The binder covers a surface of a pyridoxamine 5'-phosphate oxidase N-terminal domain-containing protein where strands, loops and short helices meet. Aromatic side chains make up much of this surface, with charged residues around them. The binder, a 94-residue minibinder, faces it with its first two helices and the loop between them.

Target sequence: MNKNLRKLIKEYLQEAKMMQLATSLDNMPWICNVWFAADSDLNIYWFSSTTRKHSKDILKNPNVAAAIVLPQSPKDTPRGIQLKGTAKVLDDQKDVDKAIAVYKYRIFPMETIEKFMKDPEFPHKFYKIKPSQIVLFDGVNFPEKWRQELNL

Starting binder sequence: SREARIQKLHDTVFLAVQHLLIGDDDGSESVETLARAVKNVINGVKEHLAANGEEPLTAADLEEARRGIKAKAVEKNVYQPERFLEIVDRAFGV

The predicted pose of the binder on its target:
Amino acid sequence: MNKNLRKLIKEYLQEAKMMQLATSLDNMPWICNVWFAADSDLNIYWFSSTTRKHSKDILKNPNVAAAIVLPQSPKDTPRGIQLKGTAKVLDDQKDVDKAIAVYKYRIFPMETIEKFMKDPEFPHKFYKIKPSQIVLFDGVNFPEKWRQELNL
Amino acid sequence: SREARIQKLHDTVFLAVQHLLIGDDDGSESVETLARAVKNVINGVKEHLAANGEEPLTAADLEEARRGIKAKAVEKNVYQPERFLEIVDRAFGV
């Protein structure tokens, strides 16, 4: 079950490109949209300026949640991911190089990534979620129990 | 080709503006700040083309890309359309 579940989660994370990221500060939740990419260990990366609210929230509170859904209607069998975990900004070059390798051909070419990273007023950095739990909703592969949990 | 170089600039800038506006979910960033970031992205495309030995984009090529980006933004009804269009114009120096 877990090997099939992990494989299905990986497939969904490769198909989807946008994530609804929830952050929290002072018991006040926030939600935003980010383009993301996932690695083979199900870590999730995105690229944002350090000046953004969600970036500032993460520095003070690394606890995050996210939802990832593709277009669907009420008549469809539900498909989607919910997750929770911890997020951090990546500063170590080895971590940054891995994030670039995972991210660069999904959203932006390298020359654009470089310009955003070097912007003096609006510097972008890579961020990473290490999920502690991923929930897959998949009524096609799990018709008797649509909700499946992967604890990491 | 000229068309491919214009298309590369068009697609890169469109995605850059979309990225910046989607991530500015509380609207706190000024158009001026975002446009300067996009101008840097335009320069990155120019530098990339030069590094690969490609012909530079002319002023007419830049104008064609700018107009194409704006036309697509209107057609697709992009997020924050007034800010999108203003960012594009400022980034191209209009």

All structures and binding effects here are computational predictions, with no experimental measurements behind them. Each variant is built on, and compared with, the parent sequence, meaning the best design up to that point. Edits always refer to binder residues.

## Alanine 37

What does A37L do to a second-helix position that only grazes the target's F116, D119 and F122?

It is predicted to be harmless but no help, and the parent sequence stays. Leucine rests against the target's D119 and F122, while the binder's E29 loses a hydrogen bond to the target's T51 and the binder's R36 lies less closely against the target's E121. The gains and losses may simply cancel.

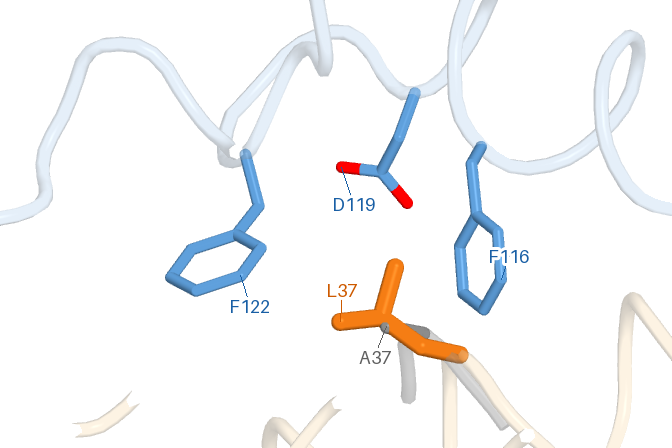
A37L beside the target's F116, D119 and F122, with the old side chain in gray, the new one in orange and target residues in blue. Each close-up shows one of several predicted models, with close polar atoms joined by dashes; the text goes by what most predictions agree on, which may be fewer bonds.

## Histidine 19

The binder's H19, in the first helix, sits among the target's F108, F116 and H124 and hydrogen-bonds to H124. How does H19F fare?

It comes out ahead in the prediction and is carried forward. Phenylalanine cannot make the hydrogen bond, but it keeps the same neighbors and also reaches the target's W35 and F47. In a pocket so rich in rings, a larger nonpolar side chain is probably worth more than a polar one that must shed water to enter.

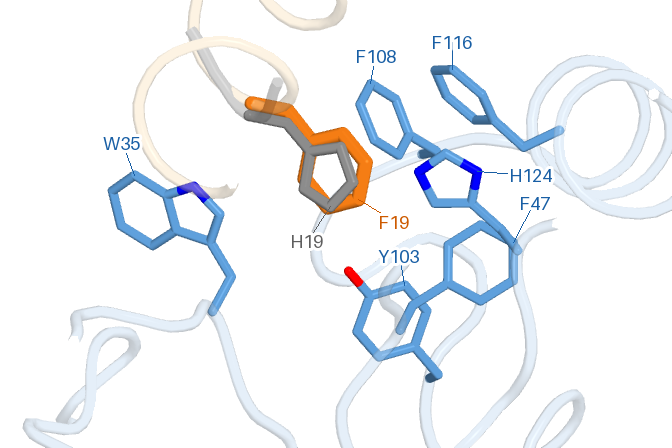
H19F with the target's W35, F47, Y103, F108, F116 and H124.

## Histidine 48

Does it matter if H48A removes a second-helix ring that leans on the target's E111?

The prediction hardly moves, so the parent sequence is retained. Alanine still touches the target's E111, which suggests that the ring itself contributes little.

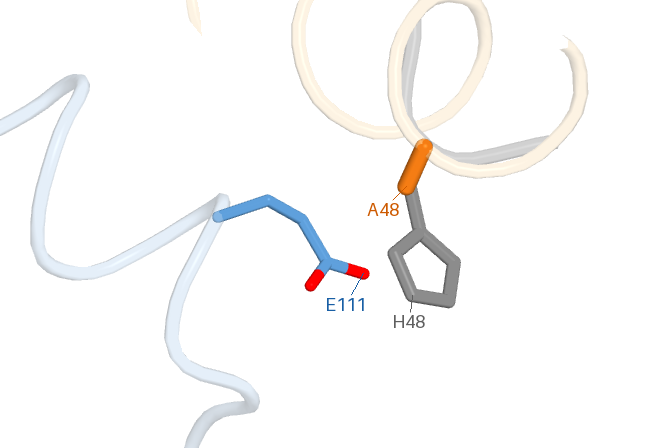
H48A next to the target's E111.

## Glycine 23

At the end of the first helix, the binder's G23 hydrogen-bonds through its backbone to the target's R52. What happens when G23N gives it a side chain?

The variant finishes level in the prediction and is not adopted. Asparagine hydrogen-bonds to the target's S48 and the backbone of S49, and the binder's D26 and E29 form salt bridges with the target's R52. However, the backbone bonds from binder positions 20 and 23 to that arginine disappear, along with E29's bond to the target's T51. One polar network seems to replace another of similar value.

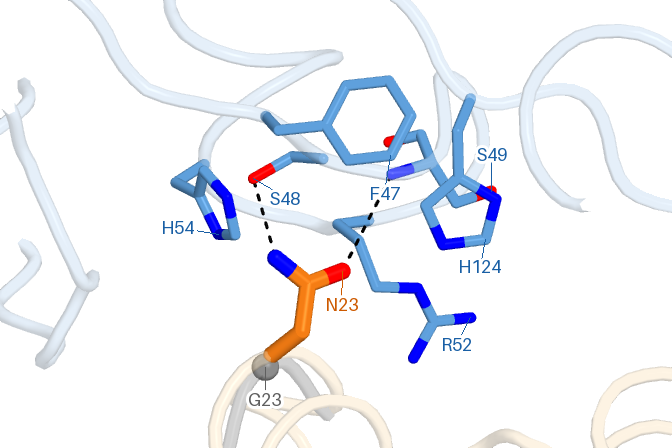
G23N amid the target's F47, S48, S49, R52, H54 and H124.

## Alanine 59

The binder's A59 lies in the third helix and has no lasting contact with the target. What comes of A59P?

The edit is predicted to be harmless, without earning a place in the parent sequence. Proline does not engage the target either. It often disrupts helices, but this position is near the start of one, where its ring is usually easier to accommodate.

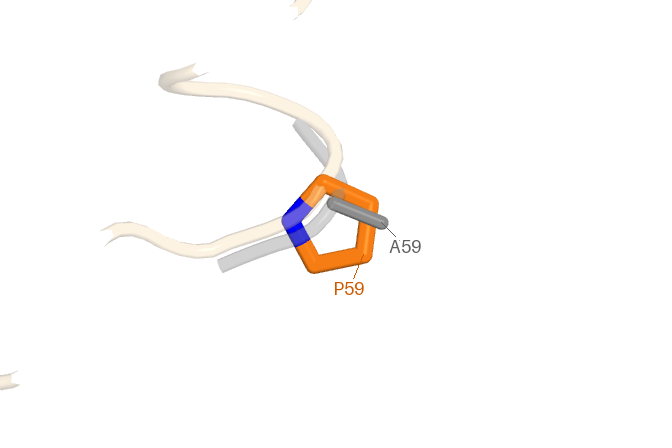
A59P, with no target residue near enough to be drawn.

## Lysine 76

How does the design respond to K76E, a charge reversal at another third-helix position that stays clear of the target?

The predicted effect is neutral, and the lysine stays. Glutamate also remains away from the interface, so its charge probably has little to act on.

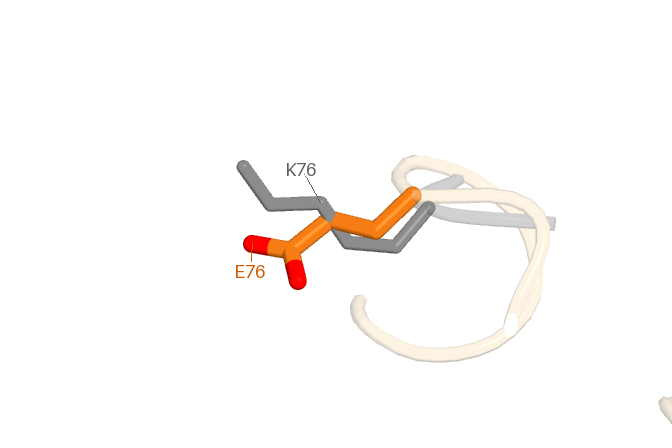
K76E, with no target residue within drawing range.

## Serine 28

The binder's S28 belongs to the loop between the first two helices but has no regular partner on the target. What does S28K change?

In the prediction it makes no real difference, and it is left out. Lysine finds no partner either. Elsewhere, the binder's E29 gains a salt bridge to the target's R52 and the binder's N40 a hydrogen bond to the target's D119, showing that extra modelled bonds need not mean a better design.

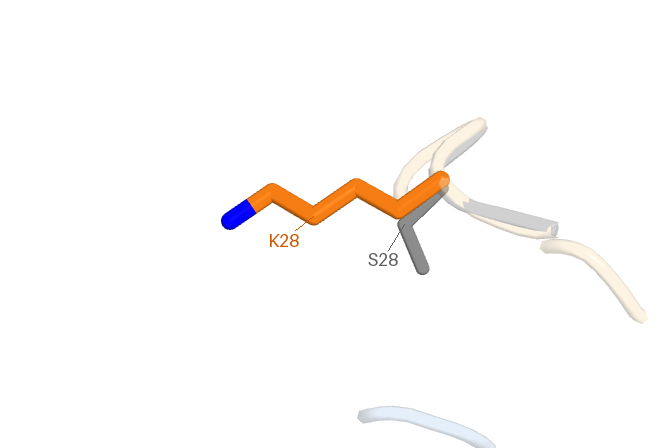
S28K, with no target residue close enough to appear.

## Leucines 15 and 34

In the first helix, the binder's L15 skims the target's I107 and F108; in the second, L34 rests on the target's F122. What is the effect of L15K/L34V?

The pair is predicted to be helpful, and both edits join the parent sequence. Lysine hydrogen-bonds to the backbone of the target's I107, while the shorter valine falls out of contact. The binder's E29 also trades its bond to the target's T51 for a salt bridge with R52. A lysine tip suits an exposed backbone carbonyl, which is a plausible source of the gain, but neither edit is tested alone.

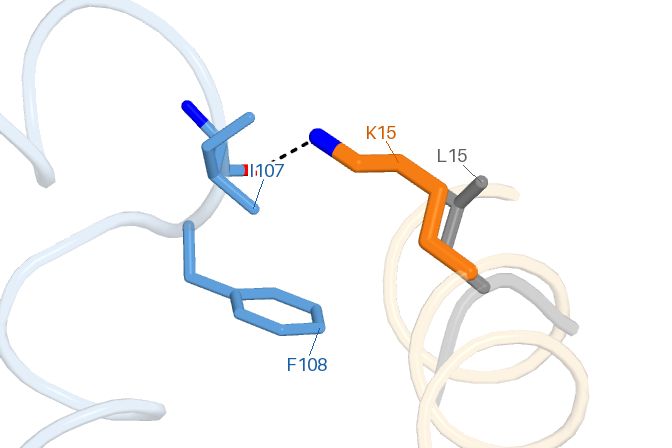
L15K, one edit of the pair, beside the target's I107 and F108.

## Aspartate 24

The binder's loop residue D24 forms a salt bridge with the target's R52. How does a large aromatic ring compare, in D24W?

It comes out far behind in the prediction and is discarded. Tryptophan can stack against arginine, but here it only brushes the target's R52. The design likely gives up a useful charge pair and takes on bulk that finds little to rest against.

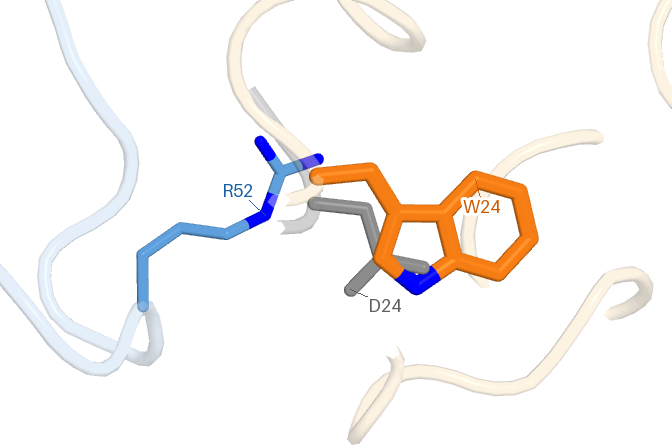
D24W next to the target's R52.

## Positions 37 and 48

The binder's A37 now touches the target's F122, and its H48 touches the target's E111. What follows when A37F/H48Y puts larger side chains at both second-helix sites?

This variant is predicted to be very harmful, so neither edit is kept. Phenylalanine meets the target's F116, D119 and F122, and tyrosine stays against E111. Yet the binder's T33, N40 and V41 lose their respective contacts with the target's F122, K115 and T112. The added bulk may lever the helix away. Leucine at 37 and alanine at 48 are each tolerated, but that does not reveal which ring is responsible.

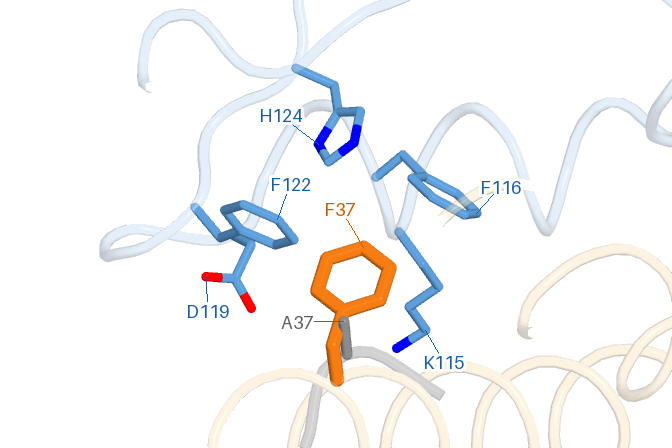
A37F, one edit of the pair, with the target's K115, F116, D119, F122 and H124.

## Leucine 20

Late in the first helix, the binder's L20 lies against the target's F116 and F122, and its backbone hydrogen-bonds to the target's R52. Where does L20P leave the design?

It ends up behind in the prediction, and leucine remains. Proline preserves the backbone bond and the contact with the target's F122, but both it and the binder's F19 lose touch with the target's F116. Poorer coverage of that ring is a likely cost, and proline may also distort the helix.

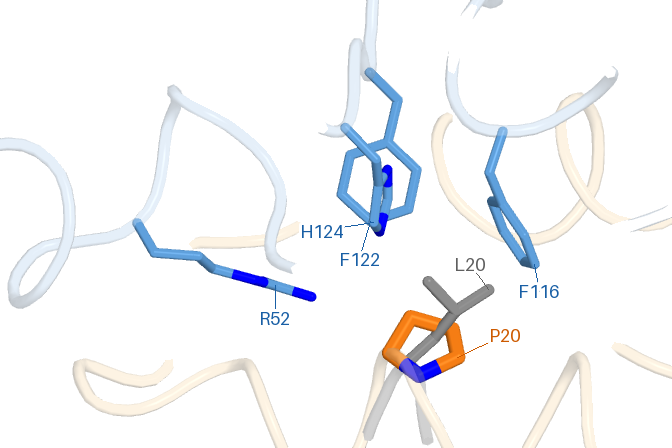
L20P among the target's R52, F116, F122 and H124.

## Positions 12 and 15

The binder's T12 sits against the target's T112, and its K15 bonds to the backbone of the target's I107. How do tyrosines serve at these first-helix sites, in T12Y/K15Y?

Together they are predicted to be harmful and are dropped. The binder's Y12 touches the target's P109 instead, and Y15 makes only glancing contact with the target's F108. The bond to I107 is gone, as is the salt bridge from the binder's K8 to the target's E111. The rings appear to offer too little in exchange, though their separate effects are unknown.

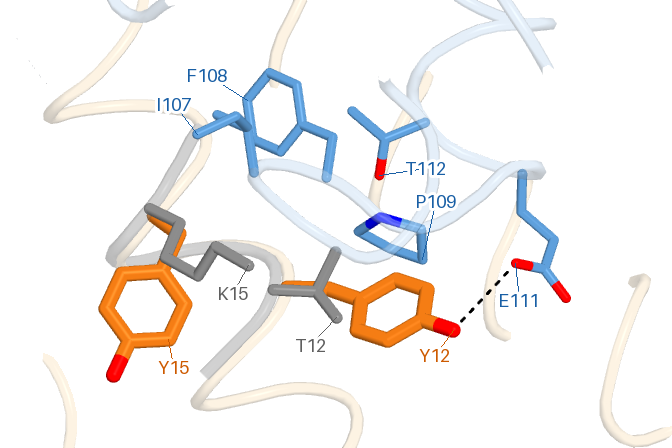
T12Y/K15Y with the target's I107, F108, P109, E111 and T112.

## Glutamate 47

Toward the end of the second helix, the binder's E47 makes a salt bridge with the target's K115. What does reversing its charge with E47K do?

The prediction puts it a long way behind, and glutamate is retained. The new lysine sits near the target's K115, turning attraction into repulsion. The binder's N40 and V41 also lose contact with the target's K115 and T112, respectively, so the like charges probably loosen a whole stretch of helix.

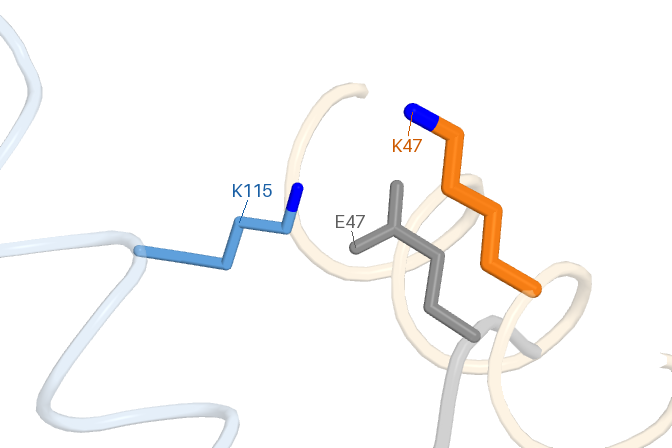
E47K near the target's K115.

## Aspartate 24 again

D24N keeps the shape of the binder residue that pairs with the target's R52 while removing its charge. How does the design take it?

The edit is predicted to be harmful, though less so than tryptophan, and is not carried forward. Asparagine makes only faint contact with the target's R52. Since both replacements lose the salt bridge and both fall behind, the negative charge itself seems to matter.

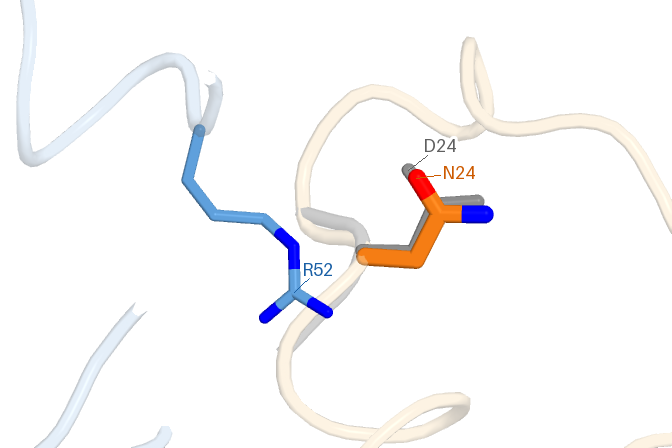
D24N beside the target's R52.

## Glutamate 29

Farther along the loop, the binder's E29 currently forms its own salt bridge with the target's R52 and touches the target's F122. What results from E29S?

It is predicted to be harmless, with no gain, so the parent sequence stands. Serine leaves the target's F122 but hydrogen-bonds to R52. This salt bridge, which comes and goes among variants, appears less important than the one from the binder's D24.

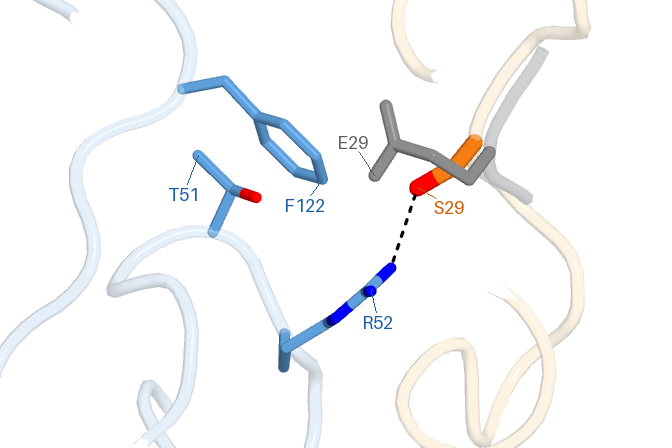
E29S with the target's T51, R52 and F122.

## Valine 34

In the second helix, the binder's V34 stands out of reach of the target. What does V34M bring?

Methionine comes out ahead in the prediction and enters the parent sequence. It only just reaches the target's F122, while the binder's F19 loses contact with the target's W35 and E29 loses its salt bridge to the target's R52. These contacts do not explain the gain. Methionine generally suits a helix better than valine, so the benefit may lie within the binder.

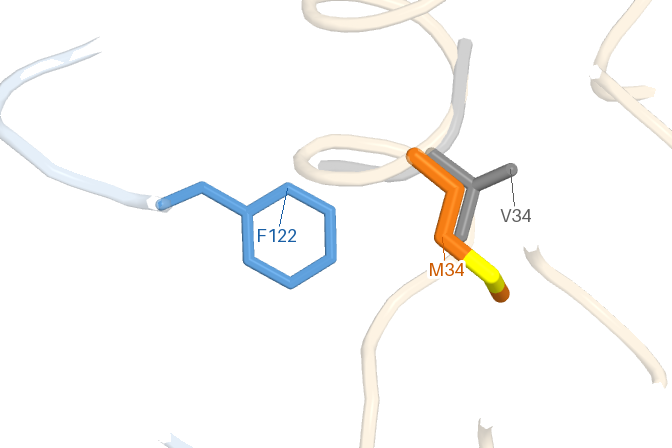
V34M near the target's F122.

## Positions 15 and 29

The binder's K15 still bonds to the backbone of the target's I107, and its E29 lies on the target's F122. How does K15N/E29L compare?

The combination is predicted to be harmful, and the parent sequence is unchanged. Leucine keeps the contact with the target's F122, but the shorter asparagine settles against the target's F108 without bonding to I107. The binder's L20 and G23 lose their backbone bonds to the target's R52, which engages the binder's D26 and S28 instead. Both variants that replace K15 fall behind, hinting that its bond is useful, but each carries a second edit.

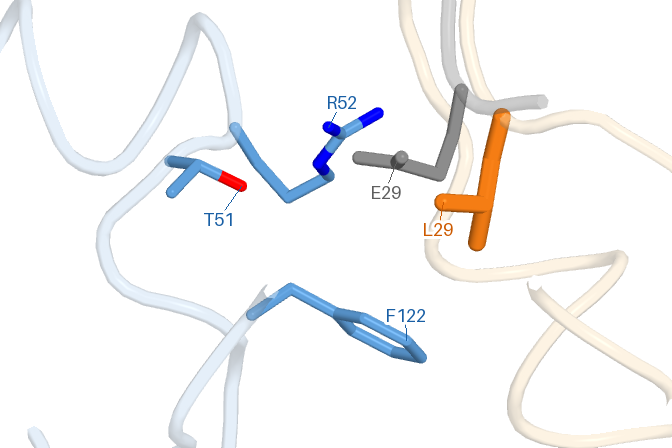
E29L, one edit of the pair, with the target's T51, R52 and F122.

## Positions 20 and 29

The binder's L20 covers the target's F116 and F122, and its E29 also touches F122, close to the target's R52. What does the prediction make of L20Q/E29R?

The variant comes out far behind and is set aside. Glutamine keeps the backbone bond to the target's R52 but leaves both aromatic rings. Arginine hydrogen-bonds to the target's S49 and T51 and still touches F122, yet it brings a positive charge up against R52. Lost nonpolar contact and charge repulsion could both contribute, and this variant cannot separate them.

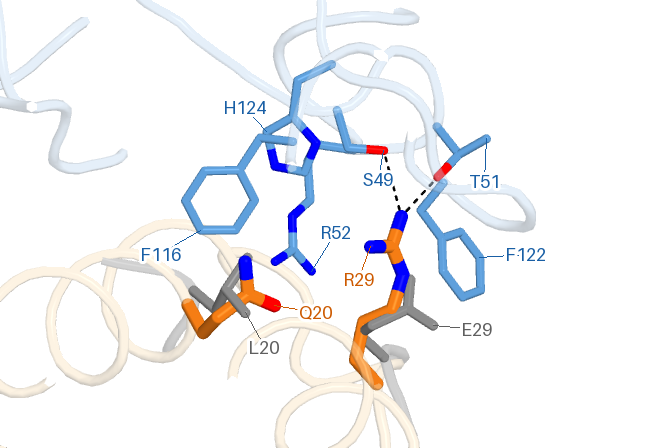
L20Q/E29R with the target's S49, T51, R52, F116, F122 and H124.

## The resulting design

The best design overall differs from the start by L15K/H19F/L34M, with position 34 having passed through valine. It comes out far ahead of the starting binder in the prediction, and its interface is modelled with confidence.

Final binder sequence: SREARIQKLHDTVFKAVQFLLIGDDDGSESVETMARAVKNVINGVKEHLAANGEEPLTAADLEEARRGIKAKAVEKNVYQPERFLEIVDRAFGV

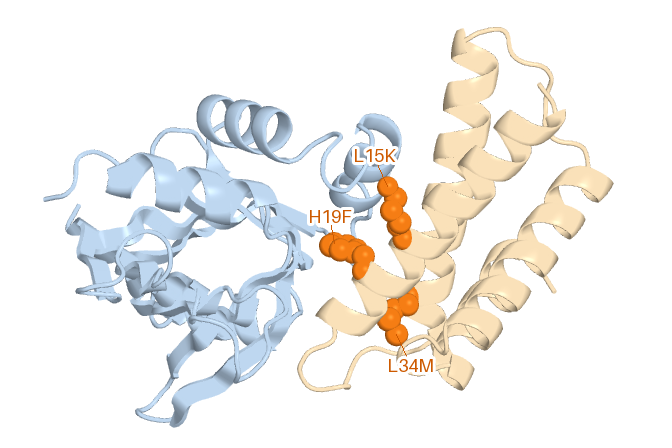
The whole final complex, with the target in pale blue, the binder in pale orange and the side chains that differ from the start as orange spheres.

## What this target wants

The predictions favor a nonpolar center on the binder's first helix: phenylalanine at 19 among the target's F47, F108, F116 and H124, and leucine at 20 across the target's F116 and F122. The binder's I22, T33, A37 and V41 extend this surface, and methionine is preferred to valine at 34.

Around that center, they favor acidic side chains facing the target's positive charges, especially binder D24 opposite R52 and binder E47 opposite K115. Lysine at 15, reaching the backbone of the target's I107, is also favored, although it is never tested alone. The binder's K8 and R36 pair with the target's acidic E111, D119 and E121, and its D25 nestles among the target's W30, C32, K53 and H54, but no edit probes these positions.

The predictions weigh against removing the charge at 24, placing a positive charge at 47 or putting proline at 20. Paired results also caution against a polar residue at 20 with arginine at 29, and against bulky aromatics at 12 and 15 or at 37 and 48. The edits tried at 28, 59 and 76, which do not contact the target, make little predicted difference.